Client: A tyrosine on one of the target's helices catches my eye, with an arginine next door and two phenylalanines nearby. The protein is an ATP-binding cassette domain-containing protein from Lactobacillaceae.

Target sequence: MLEIEHLTKKFKEKTIFTDLTYHLETGKSYAIVGKSGAGKTTFLNVLSGLEASTTGKVNFNGLTVNSKNQRKLYREDFGFIFQNFALIDMQTVKQNLLLGLANQKLAKTEIDTKMRQALEQVGLDKLPLKQKVYTLSGGEQQRVALARIILKEPQVIFADEPTGSLDSENSQIVLKTLLTGFDPKTTIMIATHDPKVWRQCDYVIKLSNKNITLTPN

Starting binder: MDEDEDEDEDEDEDERYVNDENLDQVEFILIQIAYKMPKVSPEDREKYQFYKAIAEYIYEPAVRPFLKKKAKKDDKKIVEKLLKKLLKLLGV

In silico complex, binder last:
Amino acid sequence: MLEIEHLTKKFKEKTIFTDLTYHLETGKSYAIVGKSGAGKTTFLNVLSGLEASTTGKVNFNGLTVNSKNQRKLYREDFGFIFQNFALIDMQTVKQNLLLGLANQKLAKTEIDTKMRQALEQVGLDKLPLKQKVYTLSGGEQQRVALARIILKEPQVIFADEPTGSLDSENSQIVLKTLLTGFDPKTTIMIATHDPKVWRQCDYVIKLSNKNITLTPN
Amino acid sequence: MDEDEDEDEDEDEDERYVNDENLDQVEFILIQIAYKMPKVSPEDREKYQFYKAIAEYIYEPAVRPFLKKKAKKDDKKIVEKLLKKLLKLLGV
């Protein structure tokens, strides 16, 4: 469970948000919405520990999300989807998917089977494992990044504009997989401006001029 | 050519598990680069592009044990040392 305790973030004299206290339910999807520049990415990154808060705390299952615990959380609990994919362009699909298995006790002989299953879930069941990532479309790259997270099996997924650079067909595949393709206990945090995305989440966290509201959909 | 395998020699390595600290460190580094790259000034972007290129170069020997190629003992130690230096350059 993610717990937000009196969380404030400021950049010099600009306040992004102030004194937020929330208890986020496990296994729910949350859309973080607002206009460009409203702090959606900043809020997402503070929740995941990529960005330090000014004051306050974020806790995950009793562990504080901070620089001390960051590596353990990212290895064991947190998965990330970035708009820029965070793939290794000059390496193969298989080489990129291996990063999702870094913390798995998986026999070498089972690797290809697991990877094929993850690719099938994102509609890439025919994609050769030896294909270089730079030859893929942006939509295919995002789906490979998503397959890597499927292999990781994280407890929380932080997705920053996961469909923002995708056409309608690829966006639907990515969104369906994020919202329905993981363990029911997996918590999903999506920063987005797209109503087609946030209308499908369980909750909406709206950022507006220093104010944050959390409402059920 | 993807069929050219010394794979008969890999039988003892088939029980190797993925669970690998070097892969974990590469994953952590890529997350940090993905976070920082969009936020830095144009001048600093060339620096982070270079860090990304280093990470991509280091990644090849880090994954060799899982691609049915024999890894040398020194490769693993060299990869670990290079990853620690890259983390230091990233400030993490």

Consultant: That is target Tyr74. Every structure and binding effect here comes from a model, and none is an experimental finding. The binder's second helix lays Phe28 and Ile31 against that tyrosine, while its third helix sets Tyr59 beside target Ile88 and Leu99.

Client: What does F28E/A34S/Y35H do, in the binder's second helix?

Consultant: It is predicted to diminish binding. Glu28 makes polar bonds to target Gln70 and Arg71 but abandons the phenylalanine's packing on Tyr74. Ser34 adds a hydrogen bond to target Asn84, and His35 bonds to the backbone of Leu50 instead of Glu51. The new bonds may not repay the lost aromatic cover. We keep the starting design.

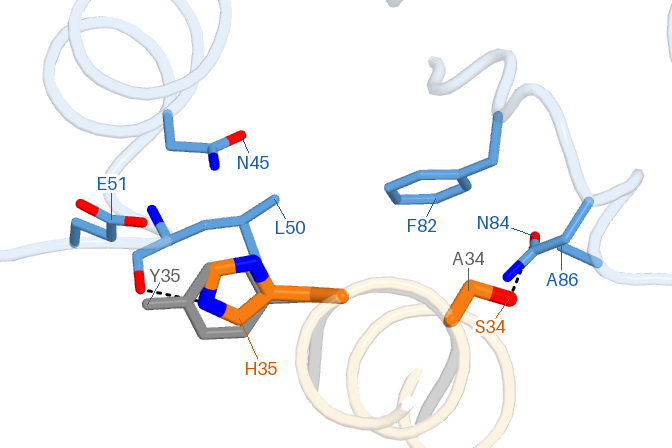
Y35H and A34S near target Leu50, Glu51 and Asn84, with old side chains gray, new ones orange and target residues blue. Dashes in these pictures mark polar contacts in a single prediction; a bond that most other predictions lack is treated as absent in the text.

Client: And Y59I/E60P, in the third helix?

Consultant: The calculation disfavors it. Tyr59 packs against target Ile88, Gln91, Gln95 and Leu99 and bonds to the Gln95 backbone, whereas the shorter isoleucine holds no lasting contact. Pro60 rests on target Gln91, but proline can also strain a helix, so either change could be responsible.

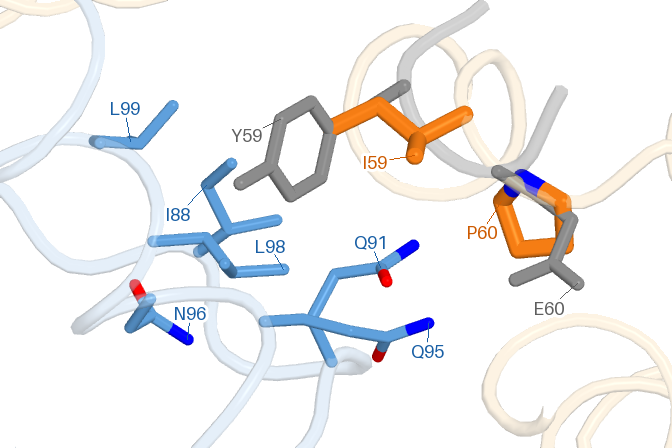
Y59I and E60P beside target Ile88, Gln91, Gln95 and Leu99.

Client: How about Y17R/E21S/F28Y?

Consultant: Predicted binding is essentially unchanged, so nothing carries forward. Tyr28 keeps the ring's packing and adds a hydrogen bond to target Gln70. In the first helix, Arg17 loses the tyrosine's contacts with target Leu106 and Ala107 and puts positive charge near Lys105. Ser21 replaces a glutamate that only grazes the target.

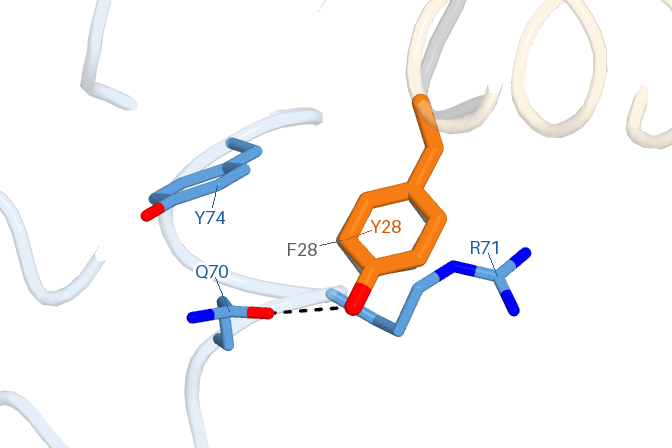
F28Y beside target Gln70, Arg71 and Tyr74.

Client: What happens with Q25R/E56S?

Consultant: The modelled interface improves, making this the best design so far. Binder Glu56 lies on target Ile88, close to the negative Asp89. Serine removes that charge, and its backbone bonds to target Gln91. Arg25 sits near the equally positive target Arg71, so relief at 56 seems the likelier explanation, though it is not tested alone.

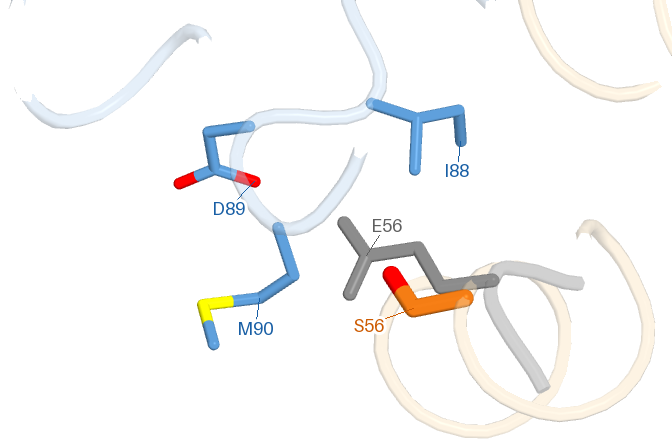
E56S near target Ile88, Asp89 and Met90.

Client: From there, R25L/F28M?

Consultant: The calculation sees little difference, and we keep neither change. Leu25 swaps the like-charge pairing for packing on target Arg71. Met28 covers target Gln70, Arg71 and Tyr74 as phenylalanine does, suggesting a flexible hydrophobic chain can stand in for the ring.

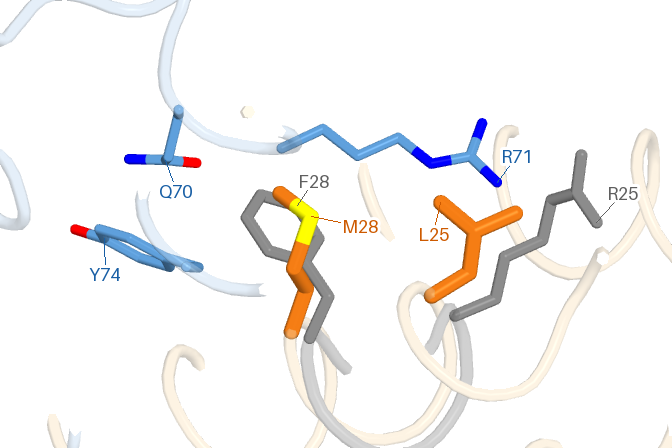
F28M and R25L against target Gln70, Arg71 and Tyr74.

Client: What about D20Q/E27S/L67Y?

Consultant: This candidate is predicted to boost binding and becomes the best design so far. In the second helix, Gln20 bonds to the backbone of target Gln104, replacing a backbone link to Ala102. Ser27 gives up a salt bridge with target Lys152 and nestles against Leu99. Tyr67, in a loop, loses the leucine's contact with target Lys94. Shedding acidic groups near a hydrophobic patch may help, but no single change can take the credit.

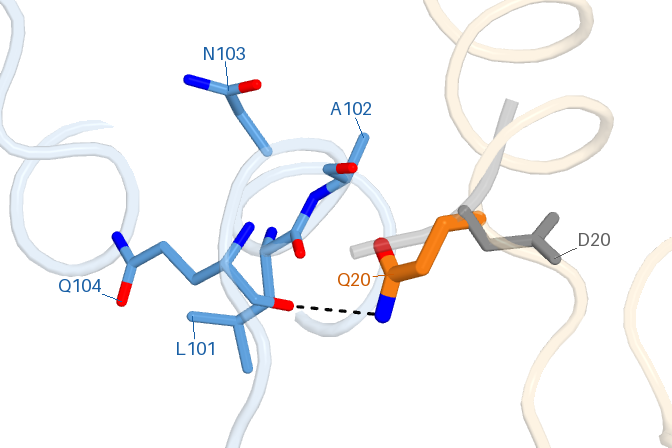
D20Q near target Ala102, Asn103 and Gln104.

Client: Suppose we add F28I/L30T/A34M.

Consultant: That is predicted to destabilize the complex severely. No reliable binding arrangement emerges, so only the old contacts offer clues. Binder Leu30 covers target Ile88, and Ala34 fits against target Phe82 and Ala86. Methionine may crowd that spot, while threonine and isoleucine offer less hydrophobic cover than the residues they replace.

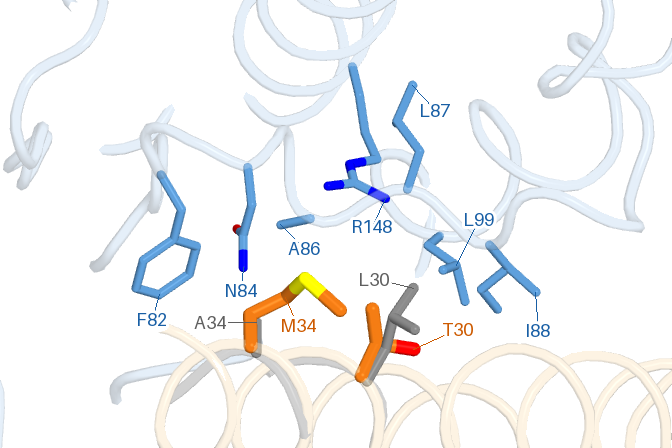
A34M and L30T near target Phe82, Ala86 and Ile88.

Client: And D24H/K76I?

Consultant: The modelled interface deteriorates. Asp24, in the second helix, forms salt bridges with target Arg71 and Arg75. Histidine trades them for packing on Arg75, Ala102 and Asn103 and a hydrogen bond to Asn103, while binder Glu21 picks up Arg75. Position 76, in the fourth helix, has no lasting target contact either way, so its role is unexplained.

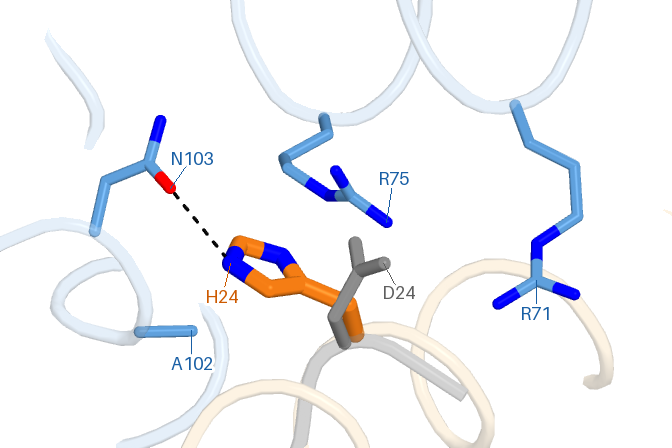
D24H among target Arg71, Arg75, Ala102 and Asn103.

Client: How does D24H/Y35F/V92L fare?

Consultant: Predicted binding diminishes sharply. His24 again forfeits the salt bridges. Phe35 still packs on target Asn45 and Leu50 but lacks the hydroxyl that, in the best design so far, bonds to the Leu50 backbone. Leu92, at the binder's tail, loses only a glancing contact. Removing polar anchors at both ends of the second helix may be the cost.

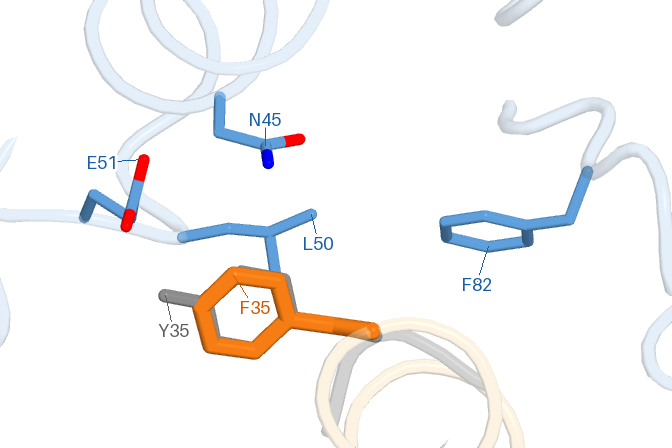
Y35F beside target Asn45, Leu50 and Glu51.

Client: What of D12N/D24H/S56D?

Consultant: It is strongly disfavored by the calculation, which cannot place the binder with confidence. The changes remove the charges that pair binder Asp12 with target Lys108 and Asp24 with the arginines. Asp56 also replaces a serine bonded to target Gln91, plausibly restoring repulsion with Asp89.

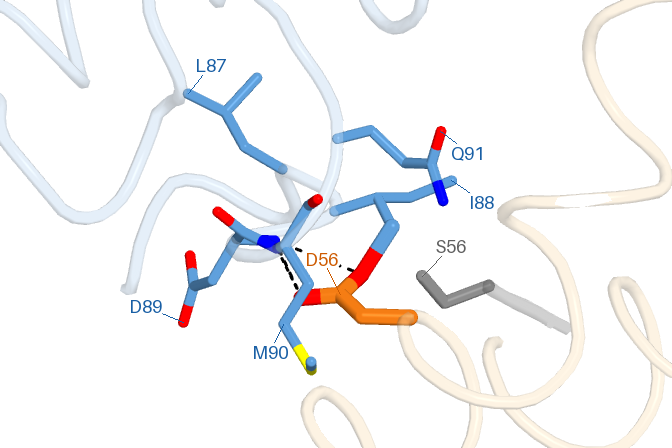
S56D near target Ile88, Asp89 and Gln91.

Client: And R16Q/I31Y/S56V?

Consultant: The modelled interface deteriorates badly. Tyr31 touches target Tyr74, Phe80 and Phe82 just as isoleucine does, but its bulk and hydroxyl may suit that hydrophobic pocket poorly. Val56 packs on target Ile88 and loses the bonds to Gln91, and binder Tyr59 slips off Ile88. Position 16 has no stable contact before or after.

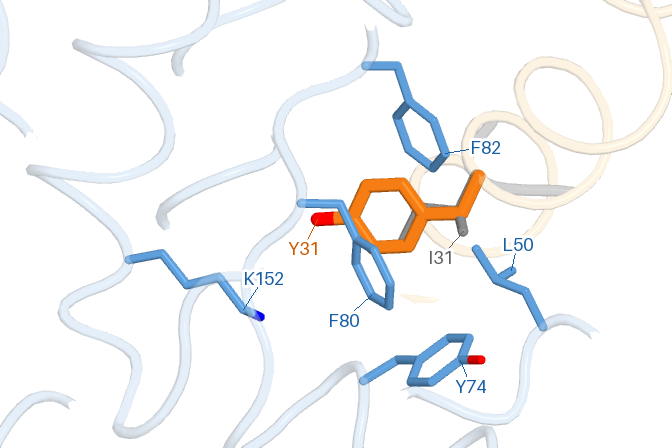
I31Y among target Tyr74, Phe80 and Phe82.

Client: What does D24H/Y35F give?

Consultant: A large predicted loss of binding, with no dependable arrangement of the complex. The tail change is therefore unnecessary for the drop seen earlier. Losing the acid at 24 together with the hydroxyl at 35 appears sufficient.

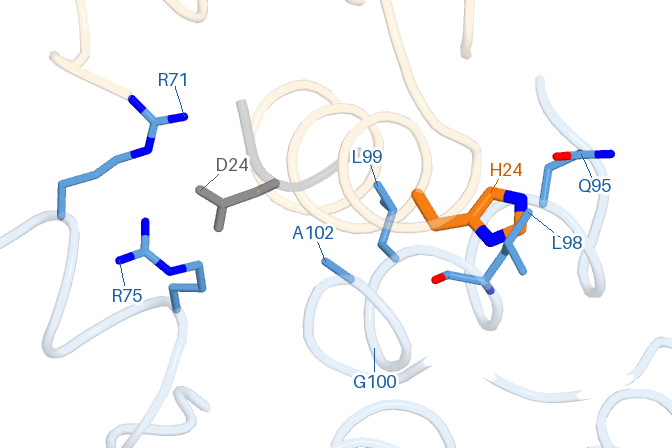
D24H, laid onto the earlier design's pose, near target Arg71, Arg75 and Ala102.

Client: How about R16W/D24Y/R25Q?

Consultant: These changes are predicted to destabilize the complex. Trp16 gains packing on target Ile111, and Gln25 hydrogen-bonds to target Arg71. Tyr24 lies against both arginines and bonds to the Arg71 backbone, but cannot form the aspartate's salt bridges. Binder Tyr59 also leaves target Ile88. The additions apparently fall short of the losses.

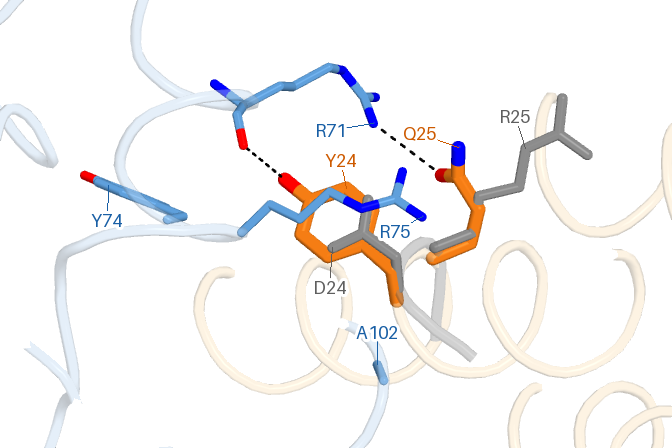
D24Y and R25Q beside target Arg71 and Arg75.

Client: And D24H/F66L?

Consultant: Predicted binding holds about level, and the best design so far stays. His24 packs on target Arg75 and Ala102, and binder Glu21 again pairs with Arg75, perhaps compensating. Loop position 66 has no persistent contact with either side chain. So Asp24 can be replaced in some settings, though the contacts don't explain why this pair fares better than D24H/K76I.

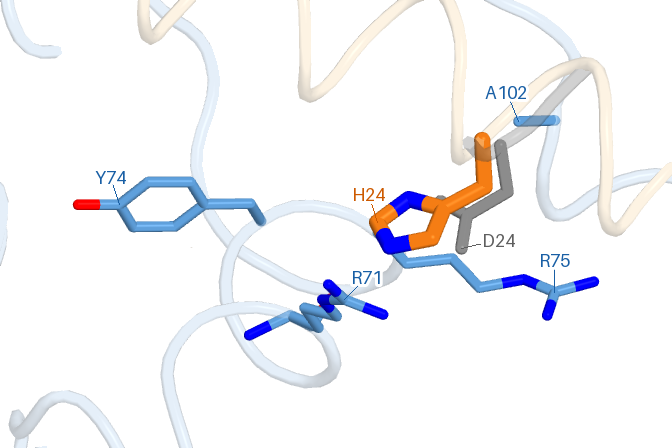
D24H near target Arg71, Arg75 and Ala102.

Client: What about D24S/I31M/S56L?

Consultant: The calculation heavily disfavors it. Ser24 only brushes the target arginines. Met31 keeps the aromatic neighbors of isoleucine, though with a different shape. Leu56 trades the bonds to target Gln91 for packing on Ile88, as valine does, and binder Lys52 loses its bond to the target Leu87 backbone. Any of these could contribute.

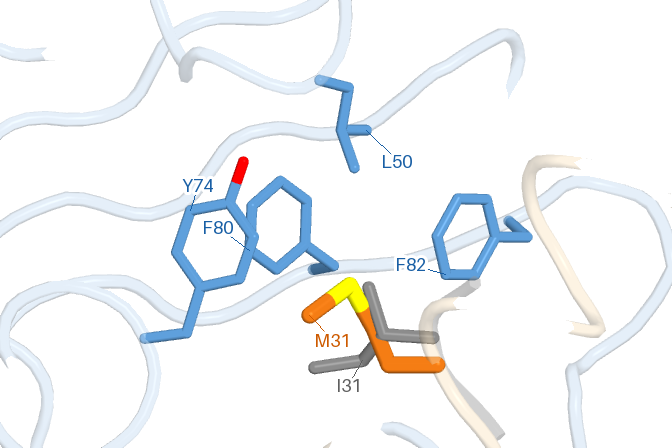
I31M among target Tyr74, Phe80 and Phe82.

Client: And D24H/K39N?

Consultant: It is predicted to destabilize the complex greatly, leaving no trustworthy placement. Lys39, in the second helix, forms a salt bridge with target Glu51 that neutral asparagine cannot. Since His24 is tolerated alongside Leu66, Lys39 probably matters, at least once Asp24 is gone.

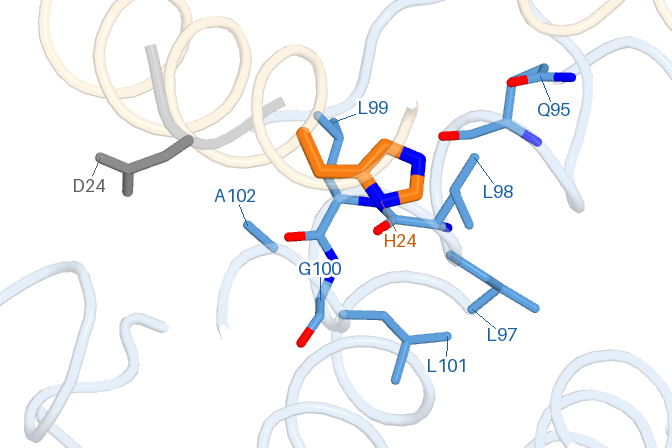
D24H, laid onto the earlier design's pose, with target Leu98, Leu99 and Ala102.

Client: Which design comes out on top?

Consultant: The one combining Q25R/E56S with D20Q/E27S/L67Y. The calculation favors it far above the start and is confident in its interface.

Final binder: MDEDEDEDEDEDEDERYVNQENLDRVSFILIQIAYKMPKVSPEDREKYQFYKAIASYIYEPAVRPFYKKKAKKDDKKIVEKLLKKLLKLLGV

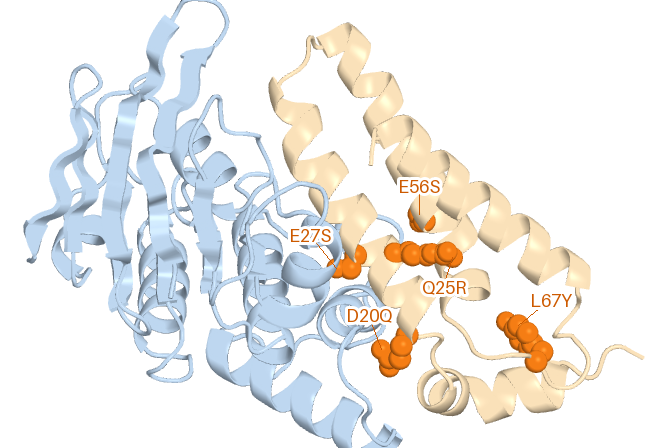
The final complex, with the target pale blue, the binder pale orange and side chains that differ from the start as orange spheres.

Client: So what does this target want from a binder?

Consultant: The predictions favor a helix with a hydrophobic middle and polar anchors at its ends. On the binder, that means phenylalanine, tyrosine or methionine at 28 over target Tyr74, isoleucine at 31 against Phe80 and Phe82, leucine at 30 and a small residue at 34. The anchors are Asp24 facing target Arg71 and Arg75, Tyr35 bonding to the Leu50 backbone, and Lys39 pairing with Glu51. Gln20 and Ser27 accompany a predicted gain. In the third helix, the calculation favors Tyr59 across target Ile88 and Leu99, and a small, neutral, polar residue at 56.

Because the changes come in groups, the warnings are inferences. Avoid acidic or hydrophobic side chains at 56, extra bulk at 31 or 34, glutamate at 28, a shorter side chain at 59, proline at 60, and removing anchors from both ends of the second helix at once.